Biochemist: The target is a DUF4926 domain-containing protein from Mycobacteriaceae, with this sequence: MKAREWDSVVLTVDVPGAFRDNIPKGTTGVVIEAYEQPTEGYAVDVSIPDESSLSGFQYDNVILYPDQFDVVPTDSP

The starting design is a 91-residue minibinder: SRRELKRQVKDFLKYVDEEISKLDLSRKKLRDYAQMIQNMLNNLIHDIETSDEPLEKLEAQFAMIIVKFERFANKNPAPGTARARAKAASQ

Here is the predicted structure of the unmutated complex.
């Protein structure tokens, strides 16, 4: 598997979201579930910068194939 | 109603705050996701107050957050808690 639950990822292509038509390439997120069947896939919660949101982000959910994201290291002090 | 939904989301946020103390959050990635859930709930409360989003869309967002949190909590219970016993019983 390219990634595990709770890994940080960045989208390398545009994809549709659950609550919006398009989540752009470069959006970051976290893997919340990894599937091996019927094909390798990932449920990812994405964070979309938004100055009007209380937290500074809006959130959505996407389903990704392995070739649609890169895994990013999470720095932890 | 929007007012009733807001009350339910605020009640669920209090529940999440309490349940977090019963989870194994020794890993930073898990603490970060718990914070993300709290951010989703706070955003939703704000959206209920300020946006023109239809009630049914706000309700769908709330339902999805509930599912996300319960799945997360059930996968990561602290030892000796009810969720930990339920997880052990299902395996």
């Amino acid at each position: 598997m390219k990634a595990r639950e709770w890994d940080s990822v960045v989208l390398t292509v545009d994809v549709p979201g659950a609550f919006r038509d398009n989540i752009p390439k470069g959006t970051t997120g976290v893997v919340i579930e990894a599937y091996e069947q019927p094909t390798e896939g990932y449920a990812v919660d994405v964070s979309i910068p938004d100055e009007s949101s209380l937290s500074g982000f809006q959130y959505d959910n996407v389903i990704l194939y392995p070739d649609q994201f890169d895994v990013v290291p999470t720095d932890s002090p | 109603s929007r007012r009733e939904l807001k009350r339910q989301v605020k009640d669920f946020l209090k529940y999440v705050d309490e349940e977090i103390s019963k989870l194994d959050l020794s890993r930073k990635k898990l603490r970060d996701y718990a914070q993300m859930i709290q951010n989703m709930l706070n955003n939703l409360i704000h959206d209920i107050e300020t946006s023109d989003e239809p009630l049914e869309k706000l309700e769908a967002q709330f339902a999805m957050i509930i599912v996300k949190f319960e799945r997360f909590a059930n996968k990561n219970p602290a030892p000796g808690t009810a969720r930990a016993r339920a997880k052990a019983a299902s395996q």

Where do they meet?

Structural biologist: Binder helices 2 and 3 lie across the target's strands and neighboring loops. There the target offers aromatic and aliphatic side chains, including W6, F19, V30, I32 and Y59, alongside acidic E5, D7, E33 and D45 and a loop carrying L54 and S55. All structures here are predicted, and every verdict on binding is computed from their interfaces rather than measured.

Biochemist: The first trial is N to D at position 43. Suppose I claim it binds better than the starting design. Do you agree?

Structural biologist: I disagree; it's predicted to be about equal. On helix 2, N43 hydrogen-bonds to target S55 and the backbone of target F57. Aspartate concentrates on S55, packing there and bonding to its side chain and backbone. Meanwhile binder N39 loses target Y59, and binder Q61 loses target F19. Gains and losses may cancel, and the starting design remains the running best.

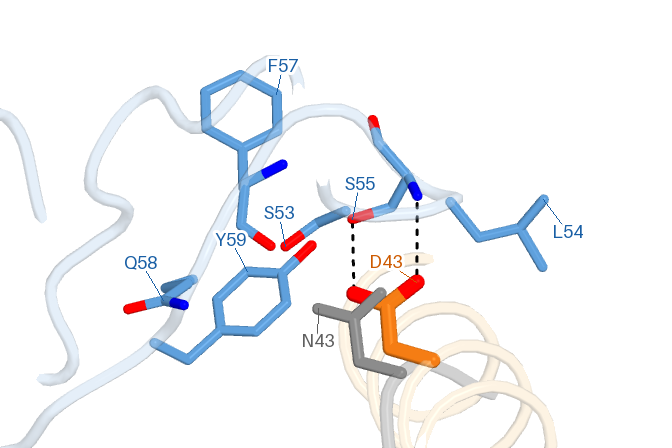
N to D at position 43, with the old side chain gray, the new one orange, and target residues including S55, F57 and Y59 blue. Here and below, any dashes link polar atoms that lie close in one sampled model; the discussion ignores those that don't recur across predictions.

Biochemist: Say I'm considering ordering H to F at position 46. Does it bind better or worse?

Structural biologist: Neither, the prediction is about the same. H46, on helix 2, rests against target L54, while phenylalanine only grazes target S52 and L54. The more hydrophobic ring seems to find little to bury itself against, so histidine stays.

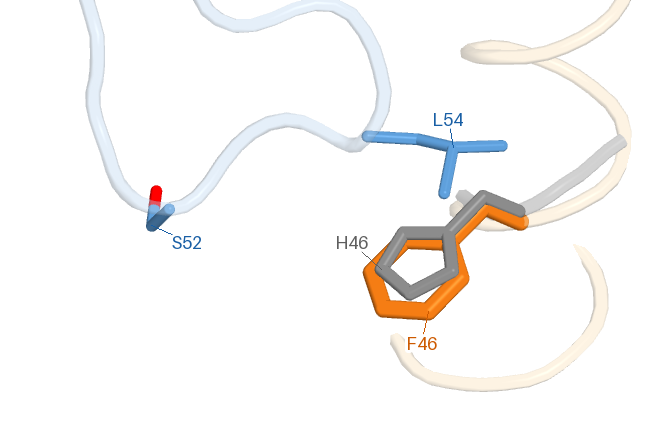
H to F at position 46, beside target S52 and L54.

Biochemist: Is Y to H at position 33 bad news for binding?

Structural biologist: Yes, predicted binding suffers. Y33 reaches from helix 2 to target W6, V30, I32 and D45, and hydrogen-bonds to that aspartate. Tyrosine suits this mixed surface, offering a ring for packing and a hydroxyl for the acid. Histidine may be too short and polar to do both jobs, though the variant has no reliable placement to confirm that.

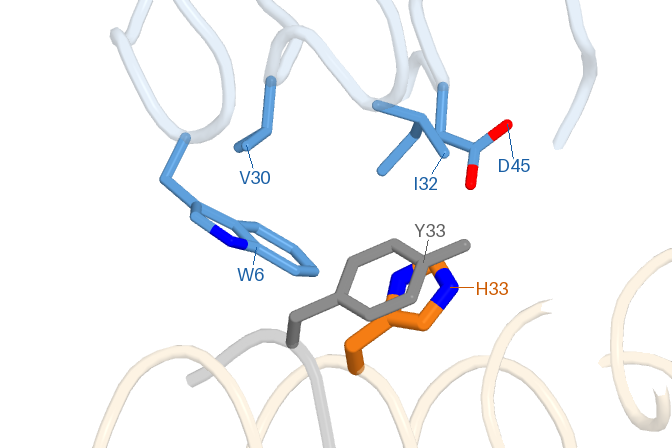
Y to H at position 33, among target W6, V30, I32 and D45.

Biochemist: Is the binder improved by F to D at position 72?

Structural biologist: It appears not; computed binding worsens greatly. F72, on helix 3, lies against target W6. The aspartate variant can't be positioned with confidence, but a small charged group is probably a poor replacement for a ring covering tryptophan, especially on an acidic surface.

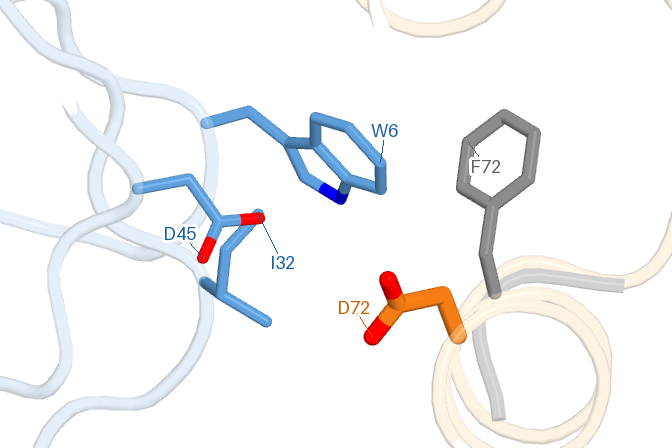
F to D at position 72, with target W6, I32 and D45.

Biochemist: Does Q to N at position 61 make a stronger binder?

Structural biologist: Yes, it's predicted to be stronger. Q61, on helix 3, touches target F19, whereas the shorter asparagine has no consistent contact with the target. The contacts don't explain the gain. This variant becomes the running best.

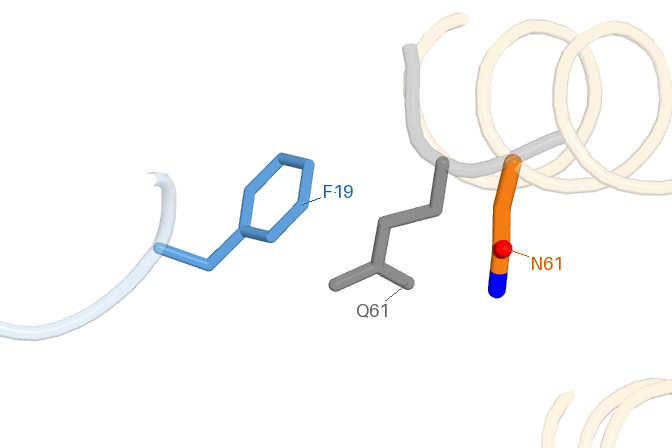
Q to N at position 61, near target F19.

Biochemist: Is R to Y at position 71 tolerated without loss of affinity?

Structural biologist: No, predicted affinity falls. In the running best, R71 on helix 3 forms a salt bridge with target E5, hydrogen-bonds to the backbone of target I32 and leans on target E33. Tyrosine only packs against I32, and binder M36 loses target V30. This acidic edge seems to favor arginine's charge and reach.

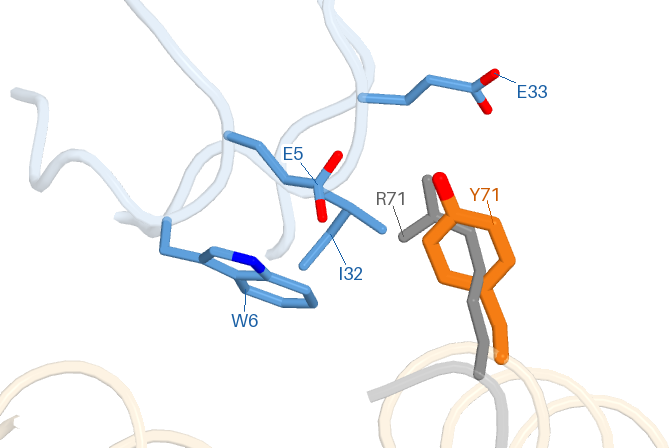
R to Y at position 71, with target E5, W6, I32 and E33.

Biochemist: My claim for this trial is that L to Q at position 30 beats the running best. Agree or disagree?

Structural biologist: Disagree; it's predicted to bind far worse. L30, on helix 2, sits against target W6. Glutamine is similar in size, but its amide is costly to remove from water without a bonding partner. That is a plausible cause, although the variant's bound arrangement is uncertain.

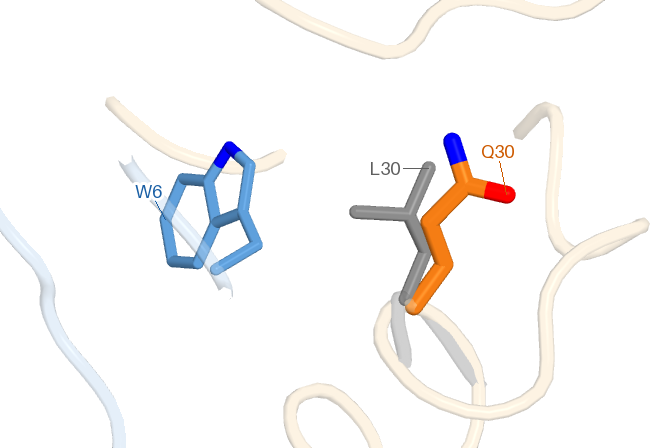
L to Q at position 30, beside target W6.

Biochemist: If I order R to L at position 71, should I expect better or worse binding?

Structural biologist: Worse; modelled binding drops. Leucine merely brushes target I32, giving up arginine's backbone hydrogen bond there, its salt bridge to target E5 and its packing on target E33. Binder M36 again loses target V30. With both an aromatic and an aliphatic replacement falling short, arginine's polar interactions look important.

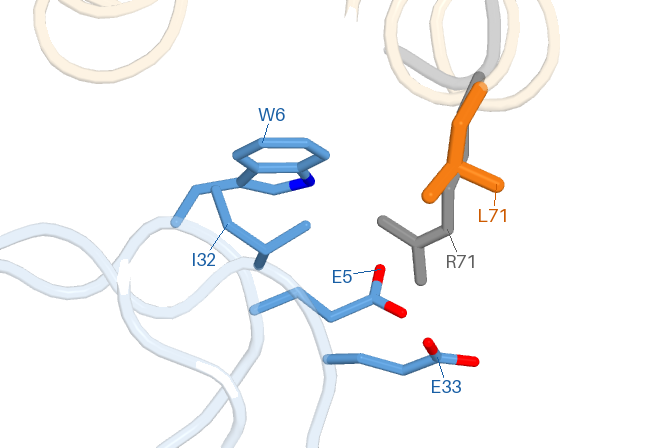
R to L at position 71, with target E5, W6, I32 and E33.

Biochemist: Frankly, is S to D at position 21 bad news?

Structural biologist: No, the prediction is neutral. Position 21 is on helix 1, and neither residue holds a contact with the target. Elsewhere, binder M40 meets target D45 and binder R71 gains a salt bridge to target E33, but without a clear benefit. Serine stays.

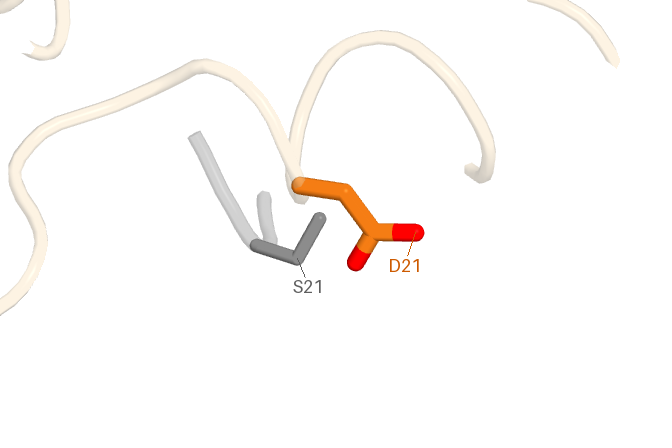
S to D at position 21, with no target residue near enough to draw.

Biochemist: Is the binder improved by combining Y to R at position 33 with R to Y at position 71?

Structural biologist: It appears not; predicted binding worsens. R33 keeps contact with target W6 and I32 and forms a salt bridge to target D45, but lacks tyrosine's contact with target V30. Y71 packs against target W6 and hydrogen-bonds to target E5, replacing the salt bridge and losing target I32 and E33. Binder M36 also loses target D45. The mutation at 71 is unfavorable alone, so I can't say how much R33 contributes. Neither is kept.

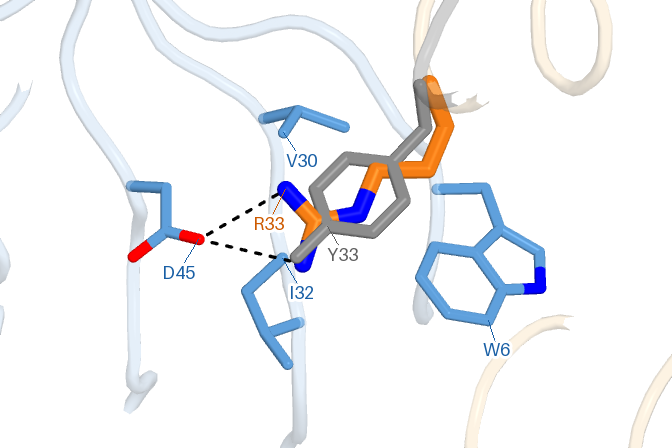
Y to R at position 33, among target W6, V30, I32 and D45.

Biochemist: Is the variant with K to H at position 68 a stronger binder?

Structural biologist: Yes, stronger by prediction. K68, on helix 3, makes a salt bridge with target D45. Histidine hydrogen-bonds to that acid instead and adds packing against target I32 and the target's own N61. Binder M40 gains target D45, and binder K57 packs against target F19 and bonds to its backbone, although binder M36 loses target V30. A compact polar ring may fit here better than a flexible charge. H68 joins binder N61 in the running best.

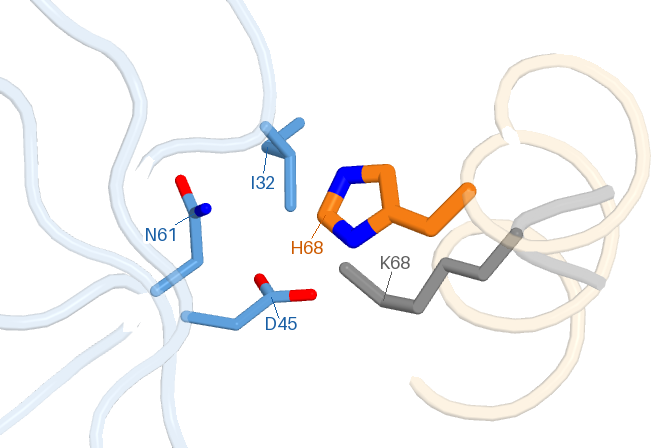
K to H at position 68, with target I32, D45 and N61.

Biochemist: Can it tolerate K to Y at position 75 without losing affinity?

Structural biologist: No, the expected loss is large. K75, on helix 3, lies against target E5 and W6 and forms a salt bridge with E5. Tyrosine retains only W6. Binder H68 gains packing on target D45, and binder R71 on target I32, but that apparently can't make up for the missing charge pair.

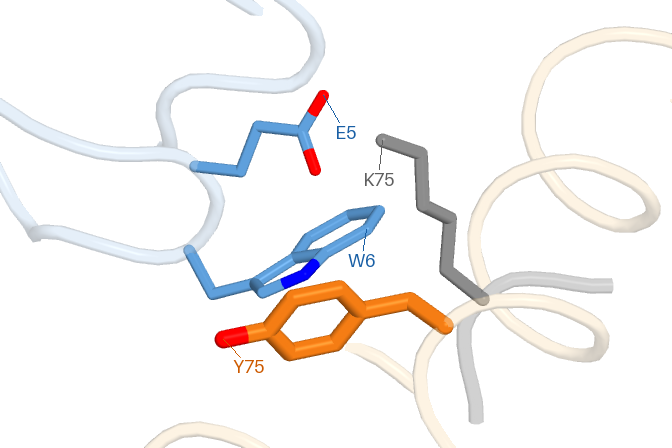
K to Y at position 75, beside target E5 and W6.

Biochemist: Take F to Y at position 72 together with N to A at position 76. I claim that binds better. Agreed?

Structural biologist: No, it's predicted to bind far worse. Y72 still meets target W6 as phenylalanine does, while alanine removes the faint contact that loop residue N76 has with that tryptophan. Binder Y33 loses packing on target D45, though binder H46 gains target L54 and binder R71 gains a salt bridge to target E33. These modest shifts don't readily explain so large a drop. The added hydroxyl or an altered loop could be responsible, but this trial can't separate them.

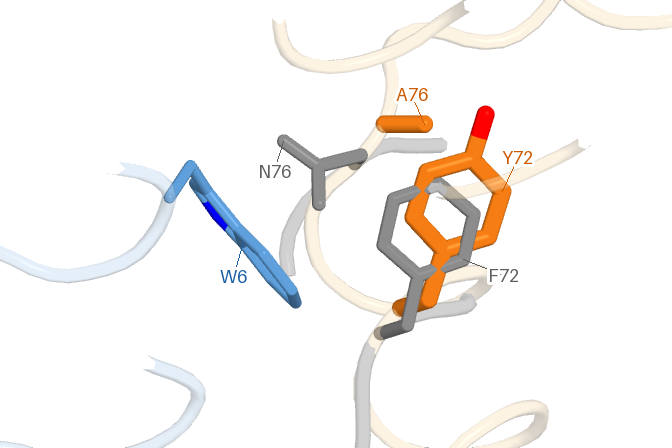
F to Y at position 72 and N to A at position 76, near target W6.

Biochemist: Before I order K to Y at position 29, is it better or worse than the running best?

Structural biologist: Far worse; computed binding drops steeply. K29, on helix 2, forms a salt bridge with target D7 and rests against target T74. Tyrosine can't supply that charge and may be too bulky, but there's no trustworthy pose to show what it does.

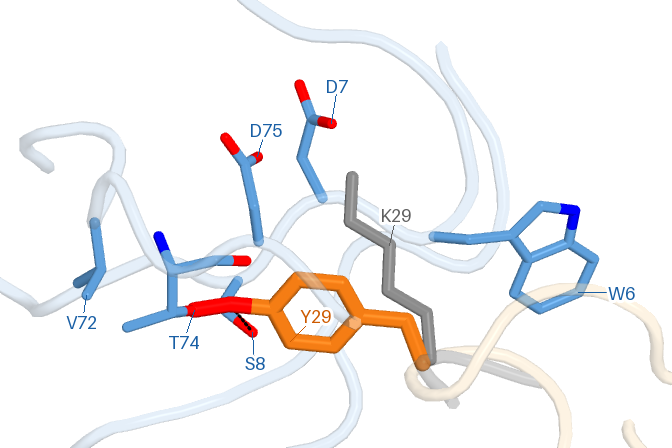
K to Y at position 29, with target residues including W6, D7 and T74.

Biochemist: Is it bad news to pair N to D at position 43 with N to Q at position 61?

Structural biologist: No, it's good news: predicted binding rises. Here N43 bonds only to the backbone of target F57, while D43 packs against target S55 and bonds to its backbone and side chain. Binder N61 touches target F19 in this background, as does the restored glutamine. Binder H46 gains target L54, and binder K57 loses its bond to the F19 backbone.

Earlier, D43 alone is neutral and N61 beats Q61, so their effects seem to depend on each other or on H68. Neither mutation gets sole credit, and both enter the running best.

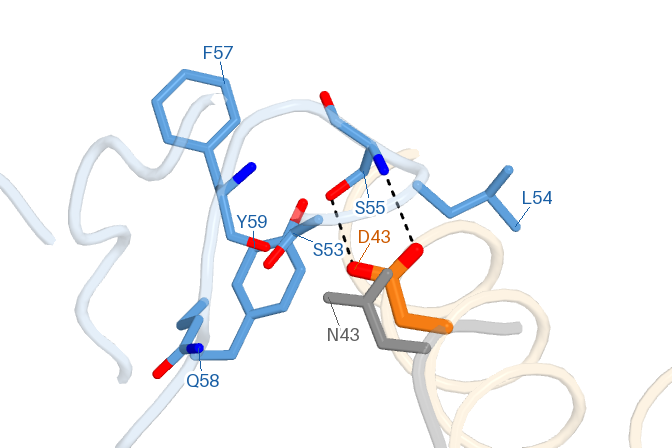
N to D at position 43, with target residues including L54, S55 and F57.

Biochemist: Does R to A at position 3 improve the binder?

Structural biologist: It appears not; predicted binding hardly changes. Neither side chain engages the target from this spot on helix 1. Binder M36 loses target V46 at no evident cost, and the running best keeps arginine.

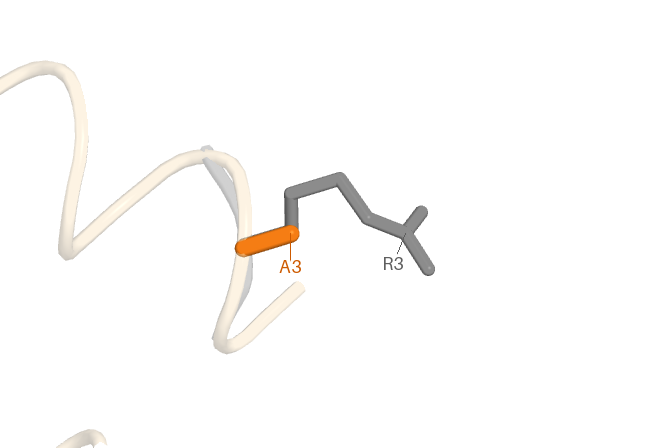
R to A at position 3, with no target residue close enough to show.

Biochemist: Does M to Y at position 40 give a stronger binder?

Structural biologist: No, it's predicted to be weaker. M40, on helix 2, packs against target D45 and Y59. Tyrosine keeps both and adds hydrogen bonds to target S47 and the backbone of target V46. Binder D47 also bonds to target Q58, and binder Q61 reaches target Y59. However, binder M36 trades target D45 and V46 for V30, and binder K29 loses target T74. The rigid ring may disturb neighboring packing by more than the new bonds repay, so methionine stays.

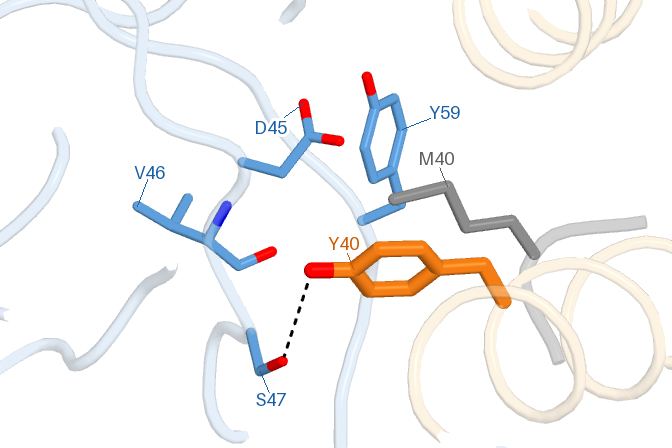
M to Y at position 40, among target D45, V46, S47 and Y59.

Biochemist: Which design is best overall?

Structural biologist: The one with N to D at position 43 and K to H at position 68, with position 61 back at glutamine. It's predicted to bind far better than the start, with a confidently modelled interface. Its sequence is: SRRELKRQVKDFLKYVDEEISKLDLSRKKLRDYAQMIQNMLNDLIHDIETSDEPLEKLEAQFAMIIVHFERFANKNPAPGTARARAKAASQ

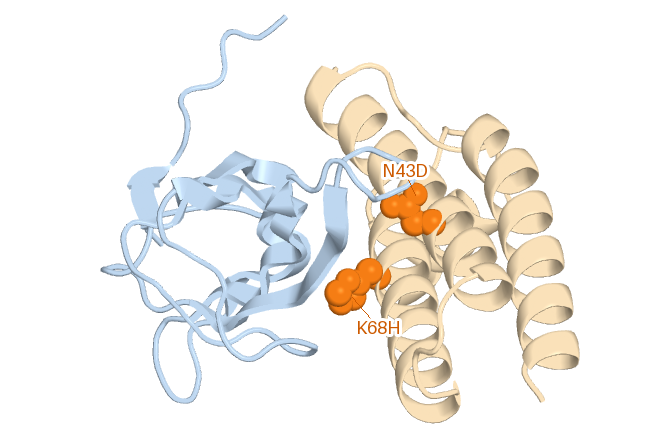
The whole final complex, with the target pale blue, the binder pale orange, and side chains that differ from the start as orange spheres.

Biochemist: So what does this target want from a binder?

Structural biologist: The predictions favor hydrophobic cover for target W6 from binder L30 and F72, flanked by positive charges: binder K29 for target D7, and binder R71 and K75 for target E5. Around target I32 and D45, they favor rings that both pack and hydrogen-bond, namely binder Y33 and H68. Flexible binder M36 and M40 cover target D45 and Y59, while binder K57, A60, Q61 and M64 surround target F19. Binder D43 suits the loop at target S55, at least alongside Q61 and H68.

They argue against polar replacements at binder positions 30 and 72, removing the positive charges at 29, 71 or 75, shortening Y33 to histidine, or crowding position 40 with tyrosine. The mutations tried on helix 1 and at position 46 make little difference, and extra hydrogen bonds alone don't guarantee better predicted binding.